Engineer: The target is a YEATS domain-containing protein from Bilateria.

Target sequence: MTSPTKSIEVKLELGHRAVLRARPTAEGFTHDWTVFVRGPEGCNIQHFVDKVIFMLHESFPKPKRVLKEPPYQVSESGYAGFNMPVEVYFRTREDPKKVTFVYDLYLSVDGTPISNIRCEKLTFHNPPDDFCHKLLKAGGRSSARKSAKVAESGIGDVAATGSESCGDRTKGRQGSGDRAKGRQWKARKIDE

Starting minibinder: MREEYIRILERKFRRTMPRPVKSVDFEEDGDYVIIYIYYDEGDYSDLRIPKQNFEELIERERRQ

Co-folded model of the target and the binder:
Amino acid sequence: MTSPTKSIEVKLELGHRAVLRARPTAEGFTHDWTVFVRGPEGCNIQHFVDKVIFMLHESFPKPKRVLKEPPYQVSESGYAGFNMPVEVYFRTREDPKKVTFVYDLYLSVDGTPISNIRCEKLTFHNPPDDFCHKLLKAGGRSSARKSAKVAESGIGDVAATGSESCGDRTKGRQGSGDRAKGRQWKARKIDE
Amino acid sequence: MREEYIRILERKFRRTMPRPVKSVDFEEDGDYVIIYIYYDEGDYSDLRIPKQNFEELIERERRQ
Repeated sequence: MTSPTKSIEVKLELGHRAVLRARPTAEGFTHDWTVFVRGPEGCNIQHFVDKVIFMLHESFPKPKRVLKEPPYQVSESGYAGFNMPVEVYFRTREDPKKVTFVYDLYLSVDGTPISNIRCEKLTFHNPPDDFCHKLLKAGGRSSARKSAKVAESGIGDVAATGSESCGDRTKGRQGSGDRAKGRQWKARKIDE
Repeated sequence: MREEYIRILERKFRRTMPRPVKSVDFEEDGDYVIIYIYYDEGDYSDLRIPKQNFEELIERERRQ
């Protein structure tokens, strides 16, 4: 069957930089920004990450941006912020095969450069042996947990392990990924 | 006025979005404006735009 031993924790950093342009583009874009997913210093997340998909607002051409190799980042110009789904796919054959974050891509109102990083902690419970090796090679830490919770491999649906452990590096707007205003009563998206 | 702004935004996004836009609405949130772009029933996307950028967007589109 399996020879499960432990839970393995890895960290991801999601962030963006945004700066006011000296001159707006011809289309009126006021800011340049870059959004990214990376590992902490000294960690190579490519060992366990298959690809990262940044879902830009539909107003961008080809809004689904797929990055199969580091650096996992997208640079664009714009005049508005938006909530960006960011999918991180794992190099595993077993579920969960991905995690989705909603990243708050925001622009400054006053020309102050934005540099924001949101730290996420992923915990994989009893991963398959080959995936366990990839996680450890990427700098993952094993923890001696009870092996009774085999059913929860990877990030749970609550993402509760992520936001608090790194803290905000930039004192500014909080990462507000799924906190879009005005959506409270709206029907869920139909796409599946 | 609000009705004029909505009409301008609807014209803009009906021209520029890759799928049909049913309606547009907006609200102020501090130093930002949130623009809501509604598609078929129950689906929408939004943009969070600095107020200064919103004013400039309206002025540019009014001239079109």

Analyst: All the structures and outcomes here are computed predictions, with no experimental check.

Engineer: What does N53I, in the binder's second helix, do?

Analyst: It is predicted to improve binding greatly, and becomes the baseline. N53 hydrogen-bonds to target T30 and the backbone of target Y79. Isoleucine gives up those bonds but still rests against T30, and the binder repositions. This spot probably rewards nonpolar contact more than hydrogen bonding.

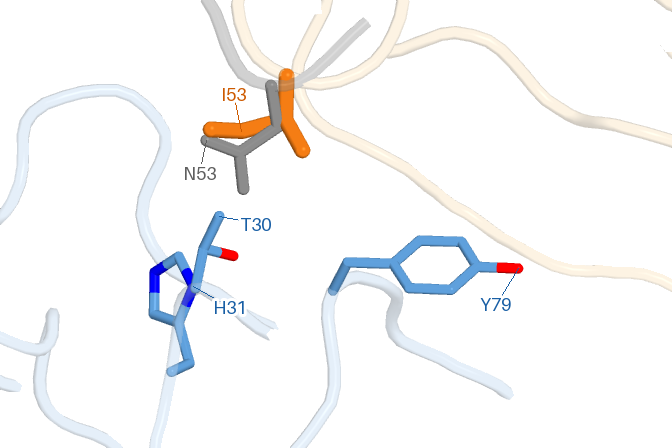
N53I with target T30, H31 and Y79; in the close-ups the old side chain is gray, the new one orange and target residues blue. Each close-up shows one of several predicted models, with close polar atoms joined by dashes; the text goes by what most predictions agree on, which may be fewer bonds.

Engineer: And Y32Q, in the second strand?

Analyst: That is a large predicted loss. Y32 lies against target V109 and hydrogen-bonds to the backbone of target L107. Glutamine keeps only the V109 contact, and the binder moves. It may lack the reach and rigidity to make that bond.

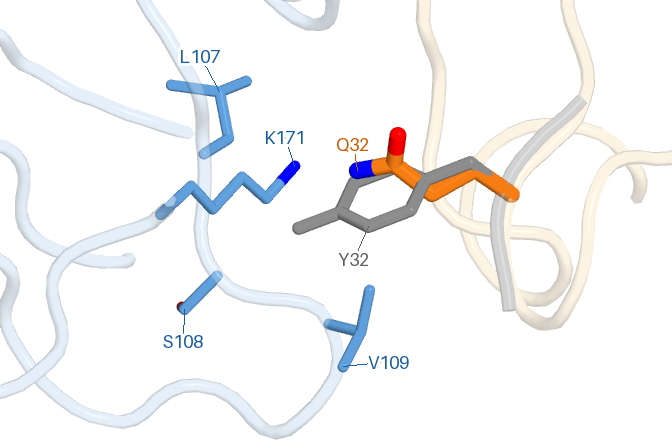
Y32Q with target L107, S108, V109 and K171.

Engineer: How does the loop mutation M17K fare?

Analyst: It comes out far behind in the prediction. M17 nestles against target H57, E58 and S59, whereas lysine finds no lasting partner and the binding position changes. Even with E58 nearby, a positive charge seems a poor substitute for a nonpolar surface.

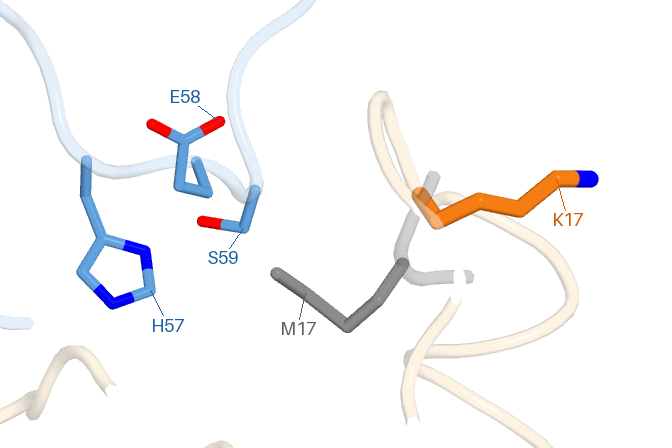
M17K with target H57, E58 and S59.

Engineer: What about R19E in the same loop?

Analyst: It is predicted to impair binding severely. R19 forms a salt bridge with target E58, and glutamate would probably repel that partner. The mutant's placement is too uncertain to describe new contacts.

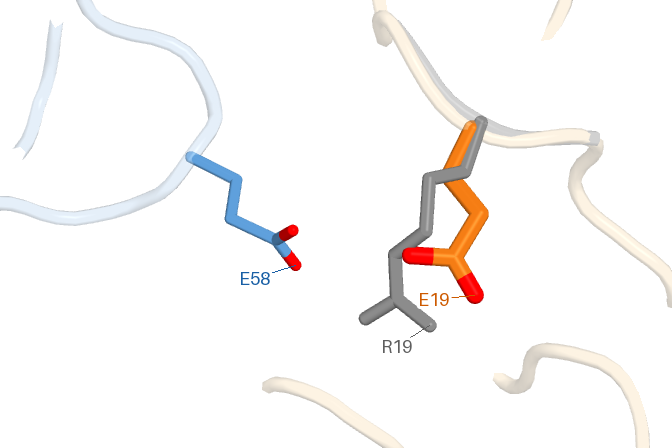
R19E laid onto the baseline's pose, with target E58.

Engineer: What happens with R60L, late in the second helix?

Analyst: It is predicted to be tolerated, with no real gain, so the baseline stays. Either side chain only grazes target E27 and G28. The binder adjusts, bringing its L57 against target Y79, but the arginine's charge appears dispensable here.

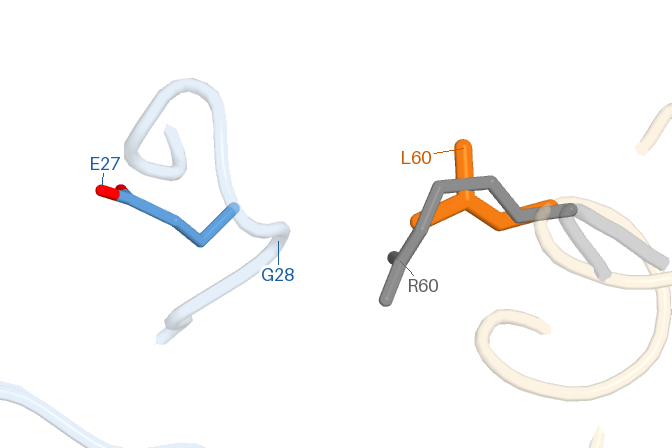
R60L with target E27 and G28.

Engineer: And L47F, in the third strand?

Analyst: This mutant is a much poorer predicted binder. L47 fits against target H57 and A80. Phenylalanine also reaches target Y79, but the binder is displaced and its P18 loses contact with target E58. The ring may be too bulky.

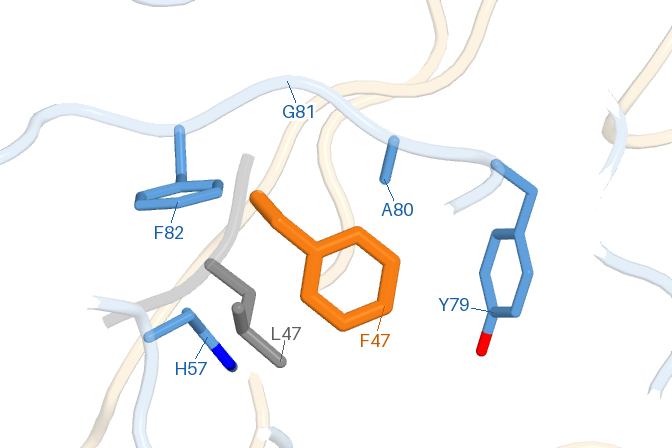
L47F with target H57, Y79, A80, G81 and F82.

Engineer: Back in the loop, what does M17F give?

Analyst: A predicted gain, which is carried forward. Phenylalanine keeps methionine's contacts with target H57 and S59, though not E58. As the binder resettles, its P18 meets target S59, its Y39 meets E58 and its R60 meets G28. A rigid nonpolar ring may seat this loop better than flexible methionine or charged lysine.

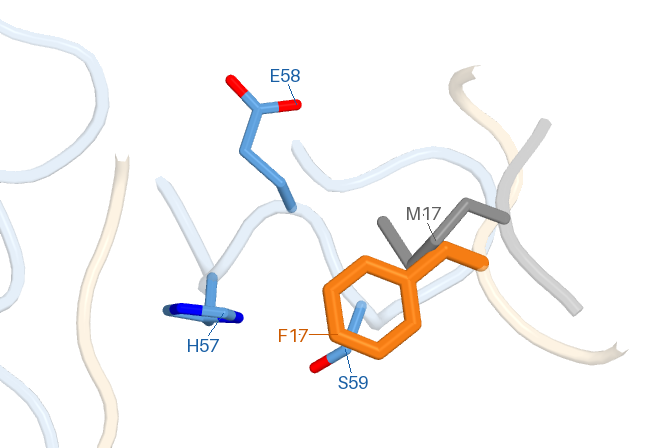
M17F with target H57, E58 and S59.

Engineer: How does D43A, in the third strand, turn out?

Analyst: It is predicted to be very damaging. D43 only brushes target K189, yet the mutant docks differently, with alanine against target F101. So faint an original contact does not explain the loss.

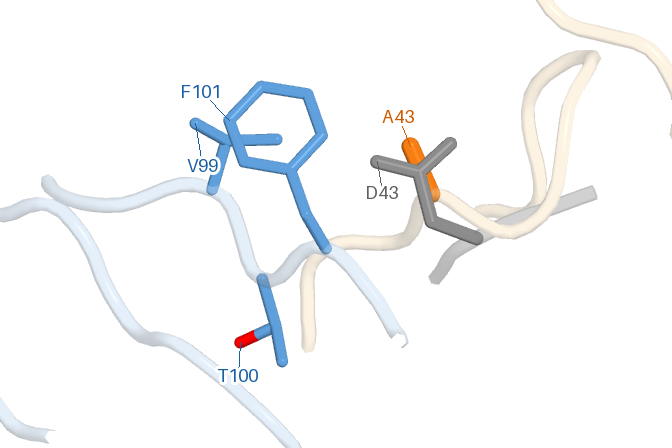
D43A with target V99, T100 and F101, the old binder laid onto the new pose.

Engineer: What about D31N, in the loop before the second strand?

Analyst: Predicted binding is essentially unchanged, and D31 stays. Both residues lean on target V109, suggesting that the charge matters little. Binder Y44 gains contact with target A187, while binder R60 leaves target G28.

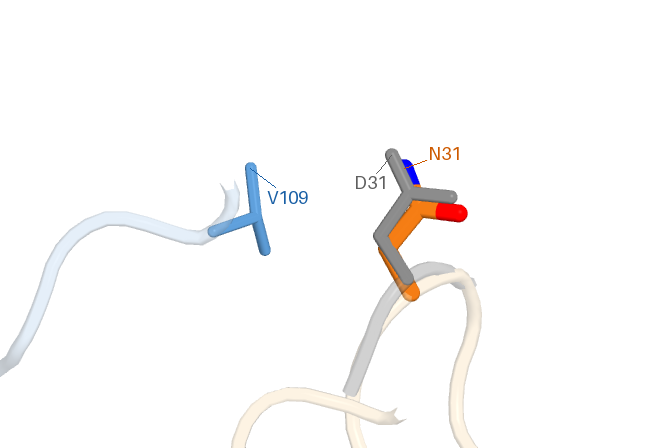
D31N with target V109.

Engineer: And S45A, in the third strand?

Analyst: It falls far behind in the prediction. S45 sits against target H57 and hydrogen-bonds to it. Alanine lacks the hydroxyl, and the mutant has no reliable modelled placement, so that bond probably helps anchor the strand.

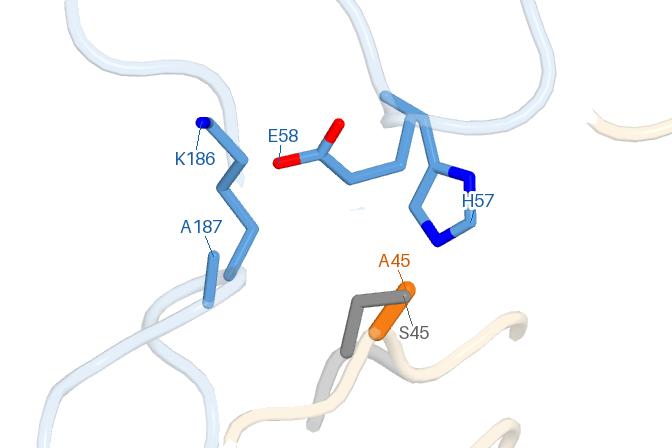
S45A laid onto the baseline's pose, with target H57, E58, K186 and A187.

Engineer: What does E56L do in the second helix?

Analyst: It is predicted to be advantageous and joins the baseline. E56 just skims target T30, and leucine has no persistent target contact, but binder I53 now reaches target Y79. The benefit may be indirect, perhaps from a better-seated helix.

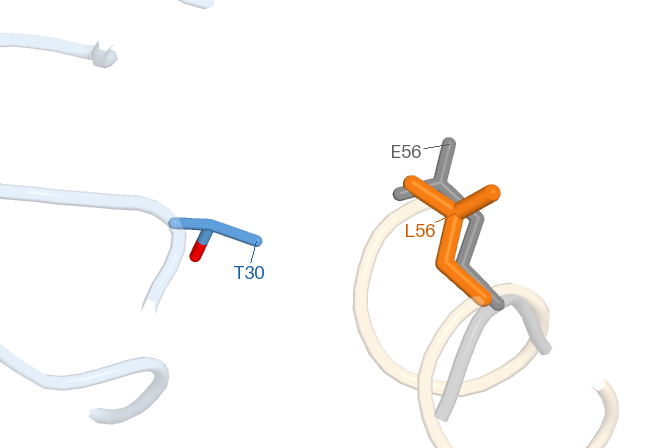
E56L with target T30.

Engineer: And its neighbour, L57I?

Analyst: The prediction has it about level, so leucine stays. Both isomers lie against target Y79, although binder I53 loses its contact with that ring. Either nonpolar shape seems adequate.

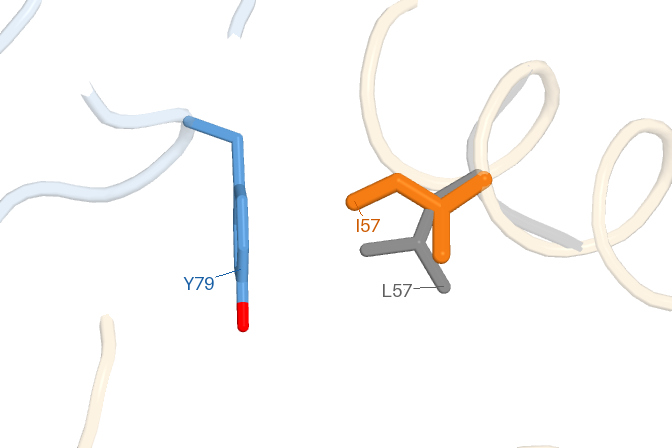
L57I with target Y79, the old binder laid onto the new pose.

Engineer: How does L47F do now that the baseline carries F17 and L56?

Analyst: It is again a large predicted loss. Phenylalanine adds target Y79 to leucine's contacts with H57 and A80, but binder P50 parts from target L107 and binder I53 from Y79. Crowding is again a plausible cause.

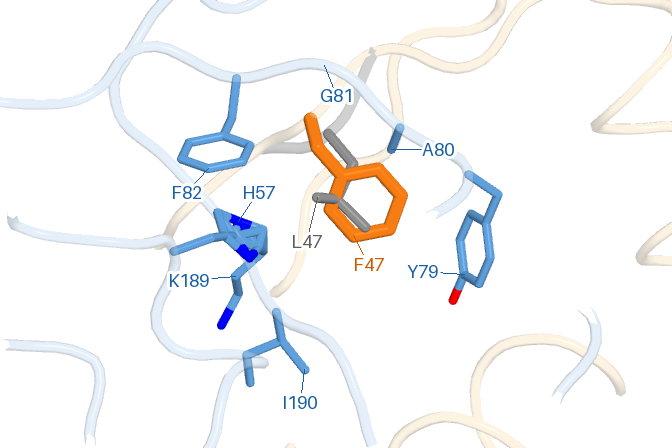
L47F with target H57, Y79, A80, G81, F82, K189 and I190, the old binder laid onto the new pose.

Engineer: What about K12M, in the first helix?

Analyst: It is neutral in the prediction and is not kept. K12 rests on target Y79, which methionine only brushes, so that contact probably contributes little.

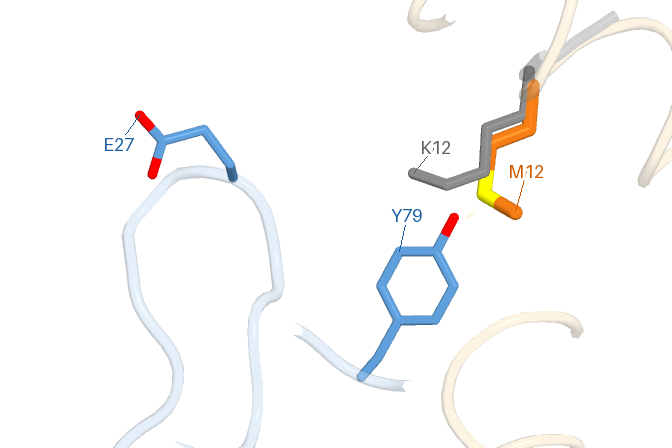
K12M with target E27 and Y79.

Engineer: And L47R?

Analyst: It is predicted to impair binding heavily. Arginine keeps contact with target H57 and A80, reaches Y79, and hydrogen-bonds to S59 and Y79. However, binder P50 loses target L107, and binder I53 loses target H31 and Y79. Like phenylalanine, the larger side chain seems to gain local contacts at its neighbours' expense.

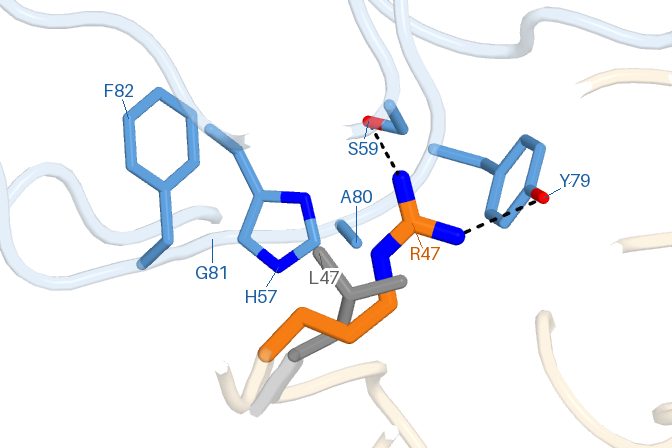
L47R with target H57, S59, Y79, A80, G81 and F82.

Engineer: What comes of I53T?

Analyst: A far poorer predicted binder. I53 covers target T30, H31 and Y79. Threonine drops H31, and binder P50 comes away from target L107. Together with the asparagine comparison, this suggests a need for a sizeable nonpolar side chain.

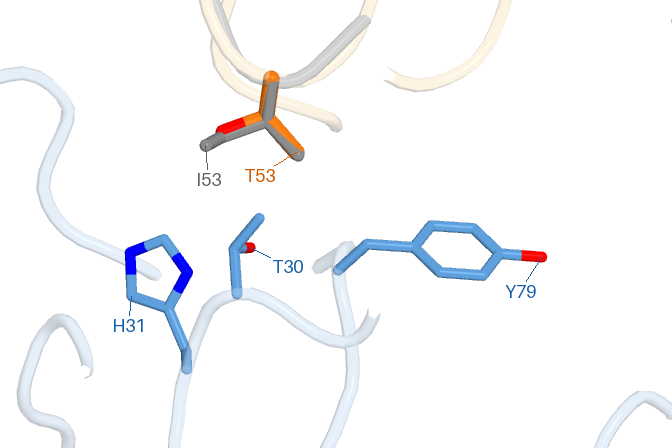
I53T with target T30, H31 and Y79, the old binder laid onto the new pose.

Engineer: And I49A, in the third strand?

Analyst: It is predicted to be tolerated without improvement, so I49 remains. Isoleucine touches target Y79, while alanine touches A80 instead. Binder K12 leaves Y79, but binder L47 picks it up, which may compensate.

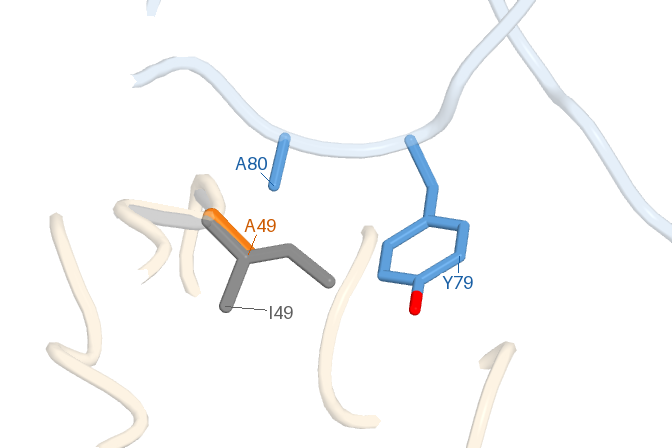
I49A with target Y79 and A80.

Engineer: Which design is best overall?

Analyst: The one carrying M17F, N53I and E56L, a far better predicted binder than the start, with a confidently modelled interface.

Final sequence: MREEYIRILERKFRRTFPRPVKSVDFEEDGDYVIIYIYYDEGDYSDLRIPKQIFELLIERERRQ

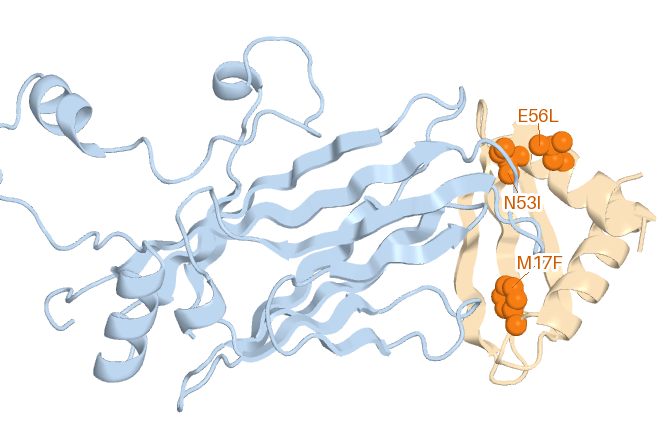
The final complex, with the target pale blue, the binder pale orange and side chains that differ from the start as orange spheres.

Engineer: What does this target want from a binder?

Analyst: The predictions favor nonpolar side chains of the proper size: isoleucine at binder position 53 against target T30, H31 and Y79, phenylalanine at 17 against target H57 and S59, and leucine at 47 against target H57 and A80. Leucine is also preferred to glutamate at 56, apparently indirectly.

They favor keeping the polar anchors too: binder R19 with target E58, binder S45 with target H57, and binder Y32 with the target's L107 backbone. Binder R48 pairs backbone to backbone with target G81, though no mutant tests it. Binder positions 12, 31, 49, 57 and 60 accept the substitutions tried.

The changes to avoid, by these predictions, are extra bulk at binder position 47, lysine at 17, a small polar residue at 53, charge reversal at 19, loss of the hydrogen bonds at 32 and 45, and alanine in place of D43.